# Swapping side chains in an antibody Fv against a DUF2218 protein

The target was a DUF2218 domain-containing protein from Alphaproteobacteria: MTLKATAQTDKASRYLQQLSKHWGHKFHVDFTPEQSTIKLPIGEVFLQAGDAALYISLEPENDDSADKLKDVVVQHIDRFAAREGGLVYVWDQNLE

The starting binder was an antibody Fv: VH: EVKLQESGGGLVQPGGSLKLSCATSGFTFSKYGMYWVRQTPEKRLEWVAYISYDGDEIYYPDTVKGRFTISRDNAKNTLYLQMSRLKSEDTAMYYCARDDSLFDEMYWGQGTTVTVSS VL: DIVLTQSPSSLSASLGDTITITCHASQNDVFFTSWYQQKPGNIPKLLIYKASSLQTGVPSRFSGSGSGTGFTLTISSLQPEDIATYYCQQDDIFPYTFGGGTKLEIK

Co-folded model of the target and the binder:
């Protein structure tokens, strides 16, 4: 299962790097200013920084961890984005 | 219920060694990073070791690096701290603490006392 | 290493007062700080994490704020059970560090 979101910001690369450095002490992280792959015990996080948006792709370990993975990622990014009041995340809808 | 139970503290002479244990229950131990934190007789709090959930990342402050070794046994749900070449300034209450997964908070045990005295 | 300097080191206040404890970081860009309460004879208990998030079970009269180098813990409507020592901590940058503590007494 893959969960995807877009968050509008002109600071996407800053937030990507801040999150990647913060978690790089505790988890396996590979990143550049434009892309990040983060391996967490509850799933994988992929970030891409555009000029006007941060693109987020989550692969939870299982369906039961999906909500926690979303919450964890949003709460951390919003801490870095406190000066703009957090971000607005538009999650993709799944149609079955 | 989350439980953290430290053991192995005691009185030891300078230059001596002790091994602390922290038995855990009530959570999936292998999903959490773990800390050792100490509180000195002057009531100062000091972080002394970190080990990641899978054991791949281990960190120490300079004050204990080379003398203390943190380890974990995920099959036994147990955290360890091997302390060597102990000094009087290592006298403290030692707590194990669970890193609350990904939210940067600690869940503390009750502590075990280490006294280094000649 | 990031040094956290707490102010004041001790404080005496009246029931019902609002007080503020500050924590100054020696480096910029600290985002993940915590505040702990330690009552006499007890272990430290978490009050605030991620600078401003309230731990479950902690009364809403406790609040935290700040980023970068300046962080505050505010306690409104002081109660007798608030007699404690309060510590700030950062866990952004290894080595993780704690402030020196602020001892609160109630007149």
């Amino acid at each position: 299962m893959t969960l995807k979101a877009t968050a509008q910001t002109d600071k996407a690369s800053r937030y990507l790097q801040q999150l990647s450095k913060h978690w790089g002490h505790k988890f396996h992280v590979d990143f550049t200013p434009e892309q990040s792959t983060i391996k967490l015990p509850i799933g994988e996080v992929f970030l891409q920084a555009g000029d006007a948006a941060l693109y987020i792709s989550l692969e939870p370990e299982n369906d039961d961890s999906a909500d926690k993975l979303k919450d964890v990622v949003v709460q951390h990014i919003d801490r870095f984005a406190a000066r703009e009041g957090g971000l607005v995340y538009v999650w993709d809808q799944n149609l079955e | 219920e989350v439980k953290l139970q430290e053991s192995g503290g005691g009185l030891v002479q300078p230059g001596g060694s002790l091994k602390l244990s922290c038995a855990t229950s009530g959570f999936t131990f292998s999903k959490y990073g773990m800390y050792w934190v100490r509180q000195t007789p002057e009531k100062r709090l000091e972080w002394v070791a970190y080990i990641s959930y899978d054991g791949d990342e281990i960190y120490y402050p300079d004050t204990v690096k080379g003398r203390f070794t943190i380890s974990r046994d995920n099959a036994k749900n147990t955290l360890y701290l091997q302390m060597s070449r102990l000094k009087s300034e290592d006298t403290a209450m030692y707590y194990c603490a669970r890193d609350d997964s990904l939210f940067d908070e600690m869940y503390w045990g009750q502590g075990t006392t280490v006294t280094v005295s000649s | 290493d990031i040094v956290l300097t707490q102010s004041p080191s001790s404080l005496s206040a009246s029931l019902g007062d609002t007080i503020t404890i500050t924590c100054h970081a020696s480096q910029n860009d600290v985002f993940f700080t915590s505040w702990y309460q330690q009552k006499p004879g007890n272990i430290p208990k978490l009050l605030i994490y991620k600078a401003s998030s309230l731990q479950t079970g902690v009364p809403s009269r406790f609040s935290g704020s700040g980023s970068g180098t300046g962080f505050t813990l505010t306690i409104s409507s002081l109660q007798p059970e608030d007699i404690a020592t309060y510590y700030c901590q950062q866990d952004d940058i290894f080595p993780y560090t704690f402030g020196g503590g602020t001892k609160l007494e109630i007149k």

Binder residues are marked HC (heavy chain) or LC (light chain), and unmarked residues belong to the target. Numbering is sequential along each chain. All structures were computed, and every statement about binding is a prediction from a modelled interface, not a measurement.

The site combined two helices, one carrying H22 to K26 and the other K68 to F80, with loops around F27 and P41. At the start, HC L102 lay against a hydrophobic patch that included W23, HC D99 paired with K26, and CDR-H2 met H25 to H28. LC F31 and LC F32 covered R79 and F80.

## Round 1: HC Y53L and LC A51T

Together, HC Y53L and LC A51T were predicted to be very harmful. The HC Y53 ring had rested on F27 and P41, while LC A51 only grazed R79. Leucine lacks that flat surface and threonine adds bulk, but the variant could not be placed reliably on the target, so the cause stayed uncertain. The starting design remained the running best.

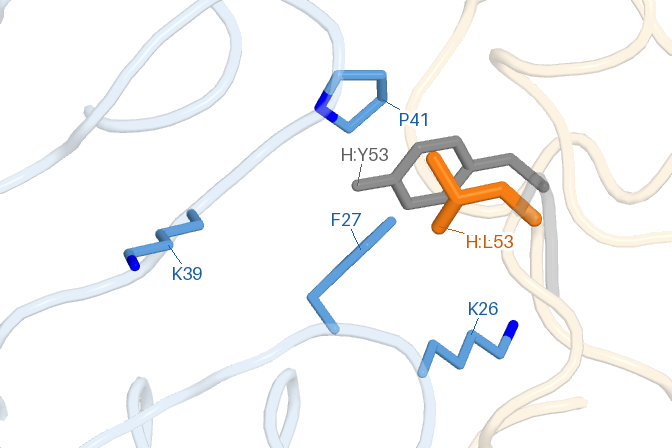
HC Y53L beside K26, F27, K39 and P41, with the old side chain gray, the new one orange and target residues blue. Throughout, dashed lines are the polar contacts of just the one model drawn; the description keeps to bonds found in a majority of the models.

## Round 2: HC L102F and LC Y96R

With HC L102F and LC Y96R, the Fv was predicted to bind far more weakly. HC L102 had fitted among W23, F27, L40, P41 and V72, and LC Y96 had lain against K26. No dependable model of the new complex emerged. Phenylalanine may have crowded the patch, or arginine may have repelled K26. Both swaps were dropped.

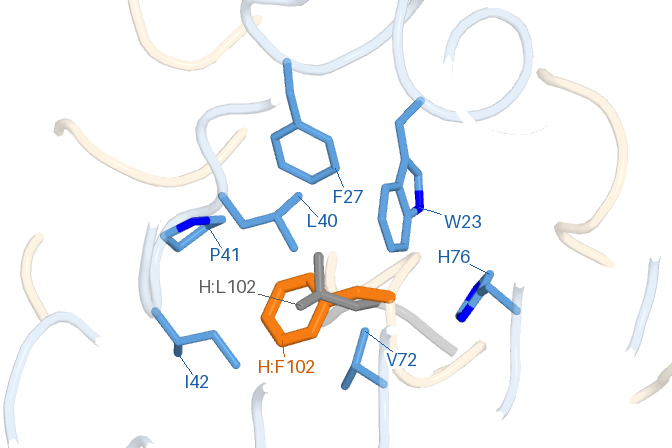
HC L102F among W23, F27, L40, P41, I42, V72 and H76.

## Round 3: HC S101E

The single swap HC S101E was predicted to make binding much tighter. This CDR-H3 serine had made no lasting contact. Glutamate formed a salt bridge with K26, hydrogen-bonded to H22, W23 and H76, and packed against these residues and F27. Its extra length apparently delivered a carboxylate to a cluster of ring NH donors beside a positive charge.

Elsewhere, HC E57 settled against H25 and K26, and LC K50 lost its hydrogen bond to Q75. This design became the running best.

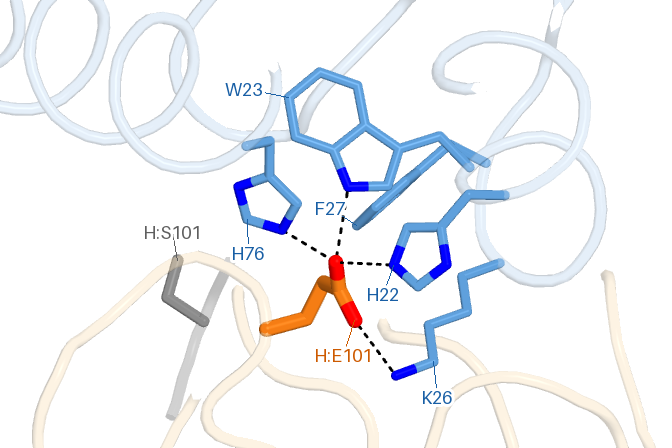
HC S101E with H22, W23, K26, F27 and H76, the old binder overlaid on the new pose.

## Round 4: HC Y35N and HC D99E

Combining HC Y35N with HC D99E was predicted to be strongly harmful, and neither was kept. The shorter asparagine lost the hydrogen bond from HC Y35 to K26. HC E99 preserved the aspartate's salt bridge to K26, but HC E101 lost its own, along with its hold on W23. The pair seemed to disturb the arrangement around this lysine, despite a few contacts gained elsewhere.

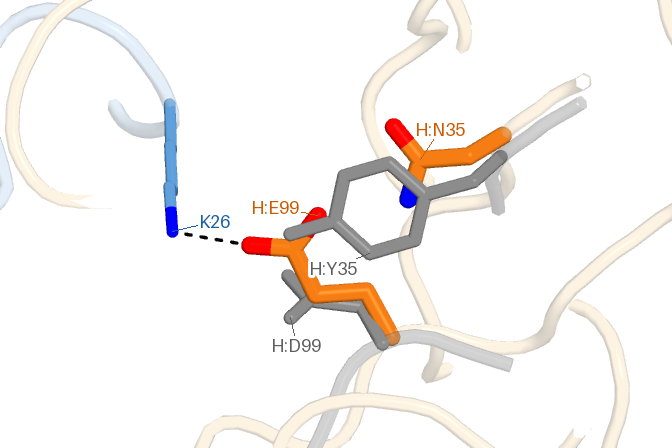
HC D99E and HC Y35N around K26.

## Round 5: HC Y59F and HC L102V

The design carrying HC Y59F and HC L102V was predicted to bind much more weakly and was set aside. HC Y59 had touched H25 and hydrogen-bonded to its backbone, whereas phenylalanine did neither. HC V102 reached only I42, leaving the leucine's hydrophobic patch. Valine's shorter reach was a plausible cause, although the swaps were not separated.

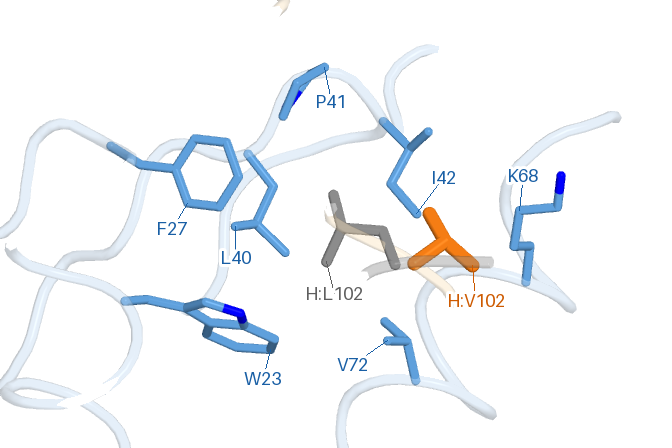
HC L102V with W23, F27, L40, P41, I42, K68 and V72.

## Round 6: HC E57K and LC D91T

HC E57K and LC D91T were jointly predicted to be helpful. HC K57 kept the glutamate's packing against H25 and K26, extended it to F27 and hydrogen-bonded to the G24 backbone. LC residue 91 only brushed H22 before and after, but the backbone of LC D92 gained a hydrogen bond to that histidine. HC Y35 lost its bond to K26.

Each swap removed a carboxylate that had no salt bridge to the target, which may have lowered the cost of shedding water. Both entered the running best.

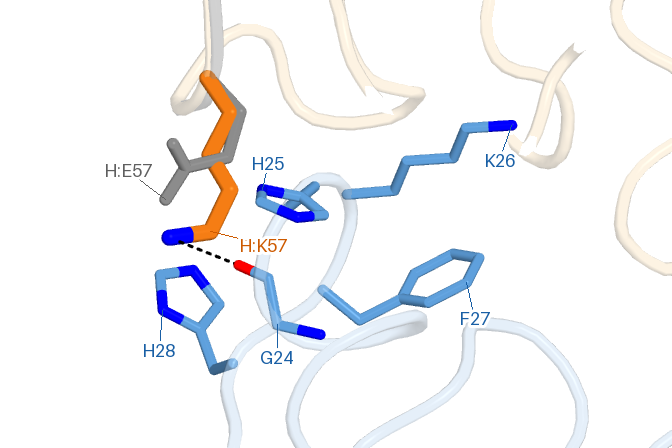
HC E57K alongside G24, H25, K26, F27 and H28.

## Round 7: HC M106D and LC T91D

HC M106D, together with the reversal LC T91D, was predicted to be harmless. HC residue 106 had no stable target contact in either form, and LC residue 91 stayed at the fringe of H22. The LC D92 backbone bond to H22 disappeared, suggesting that it was dispensable. The running best stood.

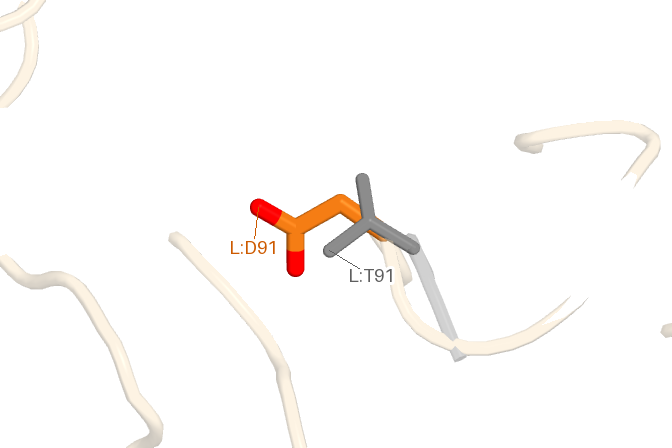
LC T91D, with no target residue near enough to draw.

## Round 8: HC E101R and LC F32Y

Introducing HC E101R and LC F32Y was predicted to weaken binding greatly. Arginine left the glutamate's polar cluster for P41, bonding to its backbone. LC Y32 kept H76 but exchanged H22, R79 and F80 for V72 and a hydrogen bond to Q75. The whole binder shifted, plausibly because a long cation could not occupy an acid's place beside K26. The pair was discarded.

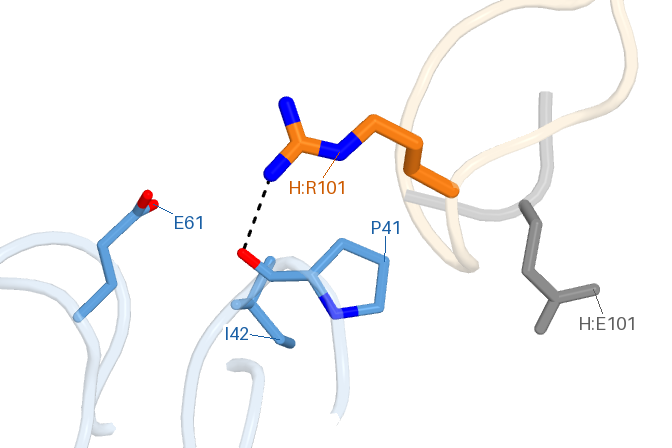
HC E101R with P41, I42 and E61, the old binder overlaid on the new pose.

## Round 9: HC K31L and LC Y96I

HC K31L with LC Y96I left predicted binding about the same. Leucine still rested on P41 but gave up the lysine's salt bridge to E61. Isoleucine lost the tyrosine's hydrogen bond to K26, while HC Y35 regained one, perhaps in compensation. Neither swap was carried forward.

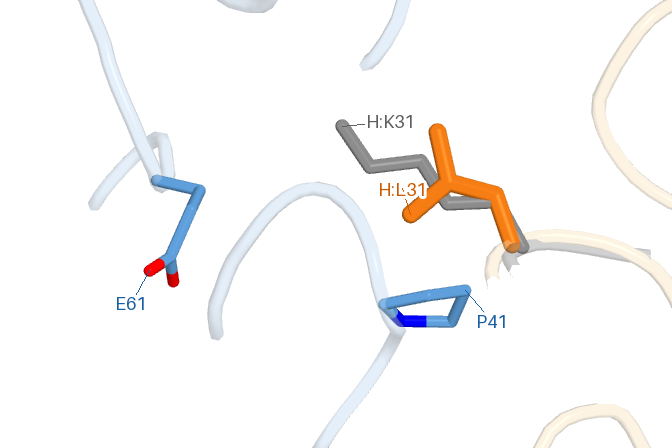
HC K31L near P41 and E61.

## Round 10: HC K31L and LC I93D

Paired with LC I93D, HC K31L was predicted to be harmless. Again the P41 contact survived and the E61 bridge went. LC I93 had scarcely reached H25, whereas aspartate packed against it and formed a hydrogen bond. The added contact brought no net advantage, and the running best was unchanged.

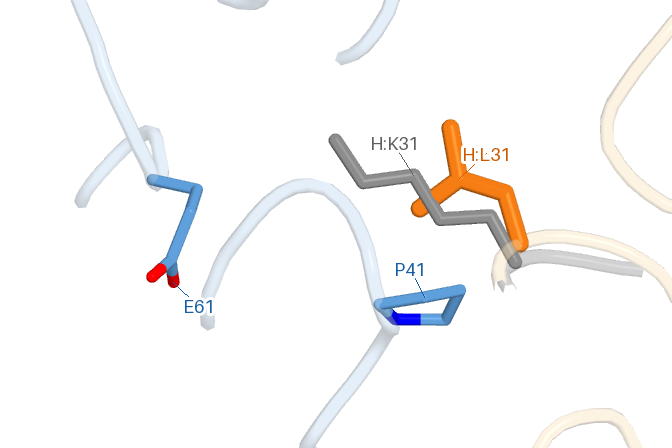
The HC K31L swap, shown with P41 and E61.

## Round 11: LC T91D and LC I93D

The CDR-L3 swaps LC T91D and LC I93D were predicted to make little difference and were not retained. LC D93 again turned a marginal contact with H25 into a hydrogen bond, while LC D91 skimmed H22 as threonine had. Aspartate had now twice returned to LC position 91 without evident cost, which pointed indirectly to HC E57K as the useful part of round 6.

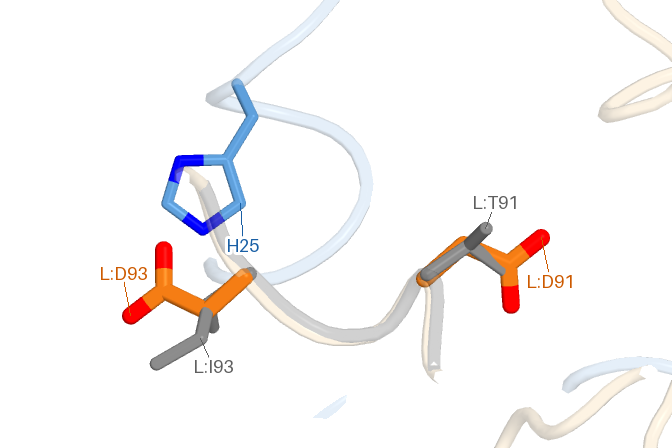
LC I93D and LC T91D with H25.

## Round 12: HC D54L and HC K57L

With HC D54L and HC K57L, the Fv was predicted to bind about as tightly as the running best, which stayed in place. HC L54 lost the aspartate's hydrogen bond to H28. HC L57 held on to K26 and F27 but lost H25 and the G24 bond. Lysine therefore seemed inessential, and the earlier gain may have come from removing glutamate or reaching F27.

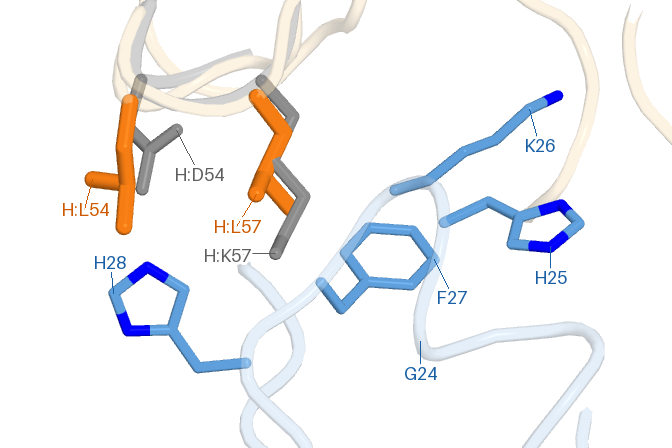
HC K57L and HC D54L beside G24, H25, K26, F27 and H28.

## Round 13: HC Y59N and LC F32Q

HC Y59N and LC F32Q were predicted to be harmless together but were not adopted. Asparagine lost the tyrosine's contacts with H25, and nearby CDR-H2 bonds to H28 also vanished. LC Q32 replaced broad aromatic packing with contact to R79 alone, including a hydrogen bond. Neither ring appeared essential, which cast further suspicion on HC L102V in round 5.

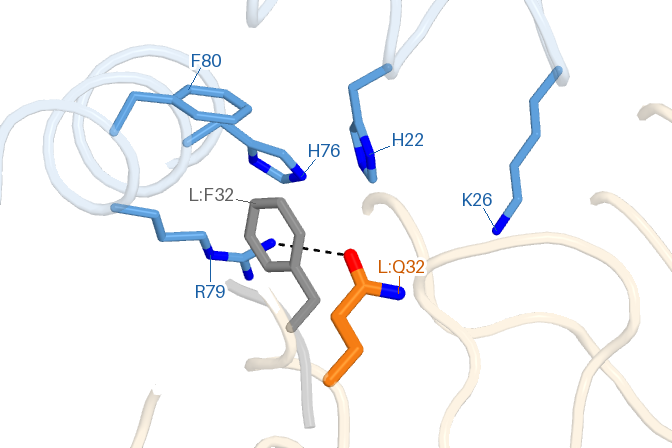
LC F32Q with H22, K26, H76, R79 and F80.

## Round 14: HC K31L

On its own, HC K31L was predicted to be neutral and was not kept. Leucine preserved the P41 packing, while the E61 salt bridge and the bond from HC D54 to H28 were lost. An ion pair can contribute little when water solvates its partners about equally well, as may have happened here.

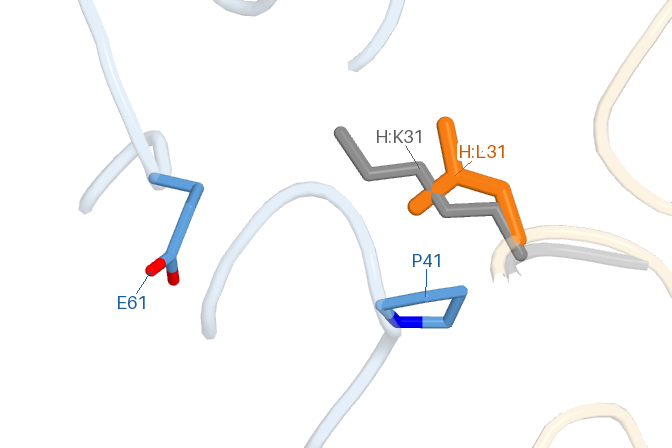
HC K31L next to P41 and E61.

## Round 15: HC Y32F

HC Y32F was predicted to leave binding essentially unchanged. Neither ring made a persistent target contact from this CDR-H1 position, so removing the hydroxyl broke no bond to the target. LC I93 gained contact with H25, but the running best stood.

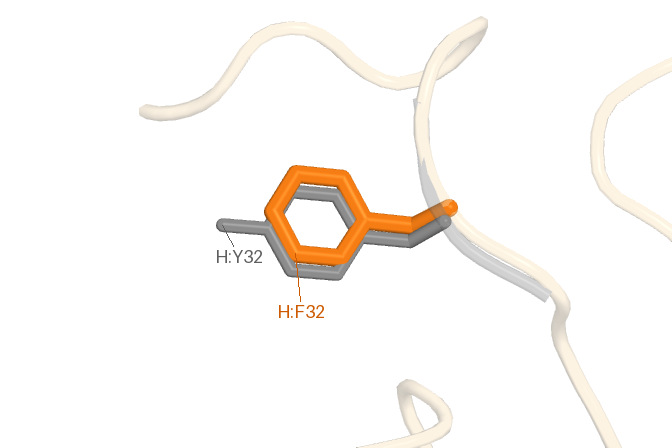
HC Y32F, with no target residue close enough to show.

## Round 16: HC E101L and HC F103V

The combination of HC E101L and HC F103V was predicted to be harmful and was rejected. Leucine found nonpolar contacts with W23, F27, I42 and V72 but could not make the glutamate's polar bonds, and neighbouring HC L102 lost W23 and F27. Valine gave up the contacts of HC F103 with I42 and K68. HC D104 picked up H22 and K26, apparently without making up the loss. Either swap could have contributed.

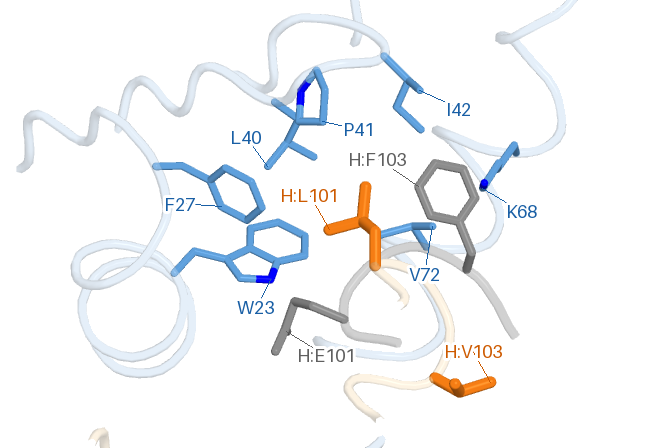
HC E101L and HC F103V among W23, F27, L40, P41, I42, K68 and V72.

## Round 17: LC F32Y

Taken alone, LC F32Y was predicted to be harmless. Of the phenylalanine's partners, tyrosine retained only R79, and the backbones of LC F31 and LC G66 lost their bonds to that arginine. The contacts did not explain this tolerance, but the result implicated HC E101R in round 8. The running best kept its phenylalanine.

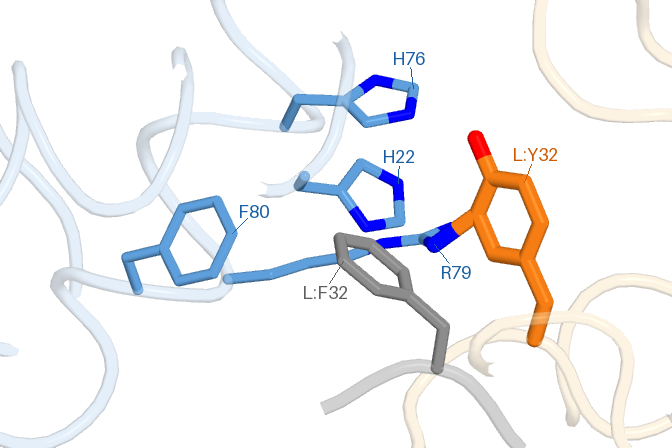
LC F32Y beside H22, H76, R79 and F80.

## Round 18: HC Y59P

HC Y59P produced no clear change in predicted binding and was not carried forward. Proline lost the tyrosine's packing and backbone bond at H25, and HC D54 and HC D56 released H28. As in round 13, these CDR-H2 contacts seemed expendable.

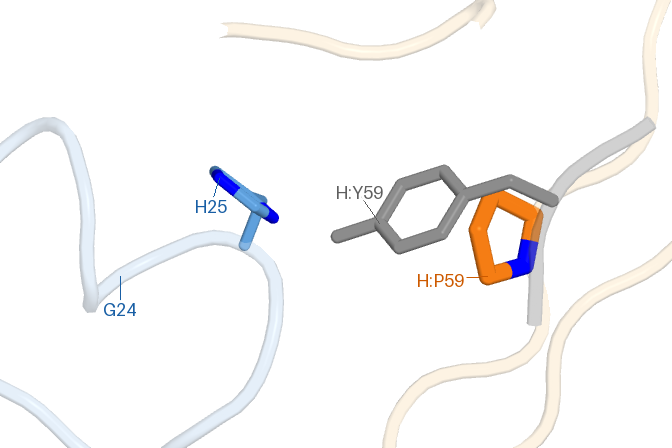
HC Y59P near G24 and H25.

## The final design

The overall best carried HC S101E, HC E57K and LC D91T. It had a confidently modelled interface and was predicted to bind far more tightly than the start.

Its sequence was: VH: EVKLQESGGGLVQPGGSLKLSCATSGFTFSKYGMYWVRQTPEKRLEWVAYISYDGDKIYYPDTVKGRFTISRDNAKNTLYLQMSRLKSEDTAMYYCARDDELFDEMYWGQGTTVTVSS VL: DIVLTQSPSSLSASLGDTITITCHASQNDVFFTSWYQQKPGNIPKLLIYKASSLQTGVPSRFSGSGSGTGFTLTISSLQPEDIATYYCQQTDIFPYTFGGGTKLEIK

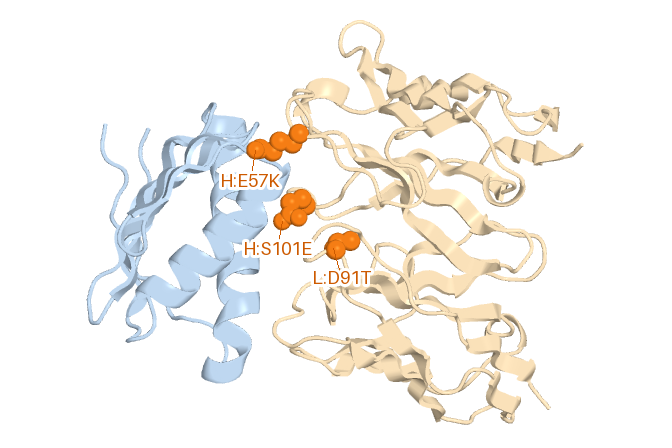
The final complex, with the target pale blue, the binder pale orange and side chains that differ from the start as orange spheres.

## What the target wanted

The predictions favored a CDR-H3 with an acid next to a hydrophobic side chain. Glutamate at HC 101, reaching H22, W23, K26 and H76, had the clearest support. Leucine at HC 102 appeared to suit the adjoining nonpolar patch, although its larger and smaller replacements were tested only in pairs. At HC 57, lysine or leucine lying along K26 and F27 seemed preferable to glutamate.

HC 31, HC 59, LC 32 and LC 93 accepted quite different side chains with little predicted effect. The changes to avoid were those near the centre: arginine at HC 101 and, on evidence from paired swaps, leucine there, a resized HC 102, loss of the rings at HC 53 or HC 103, and disturbance around K26 through HC Y35N, HC D99E or LC Y96R.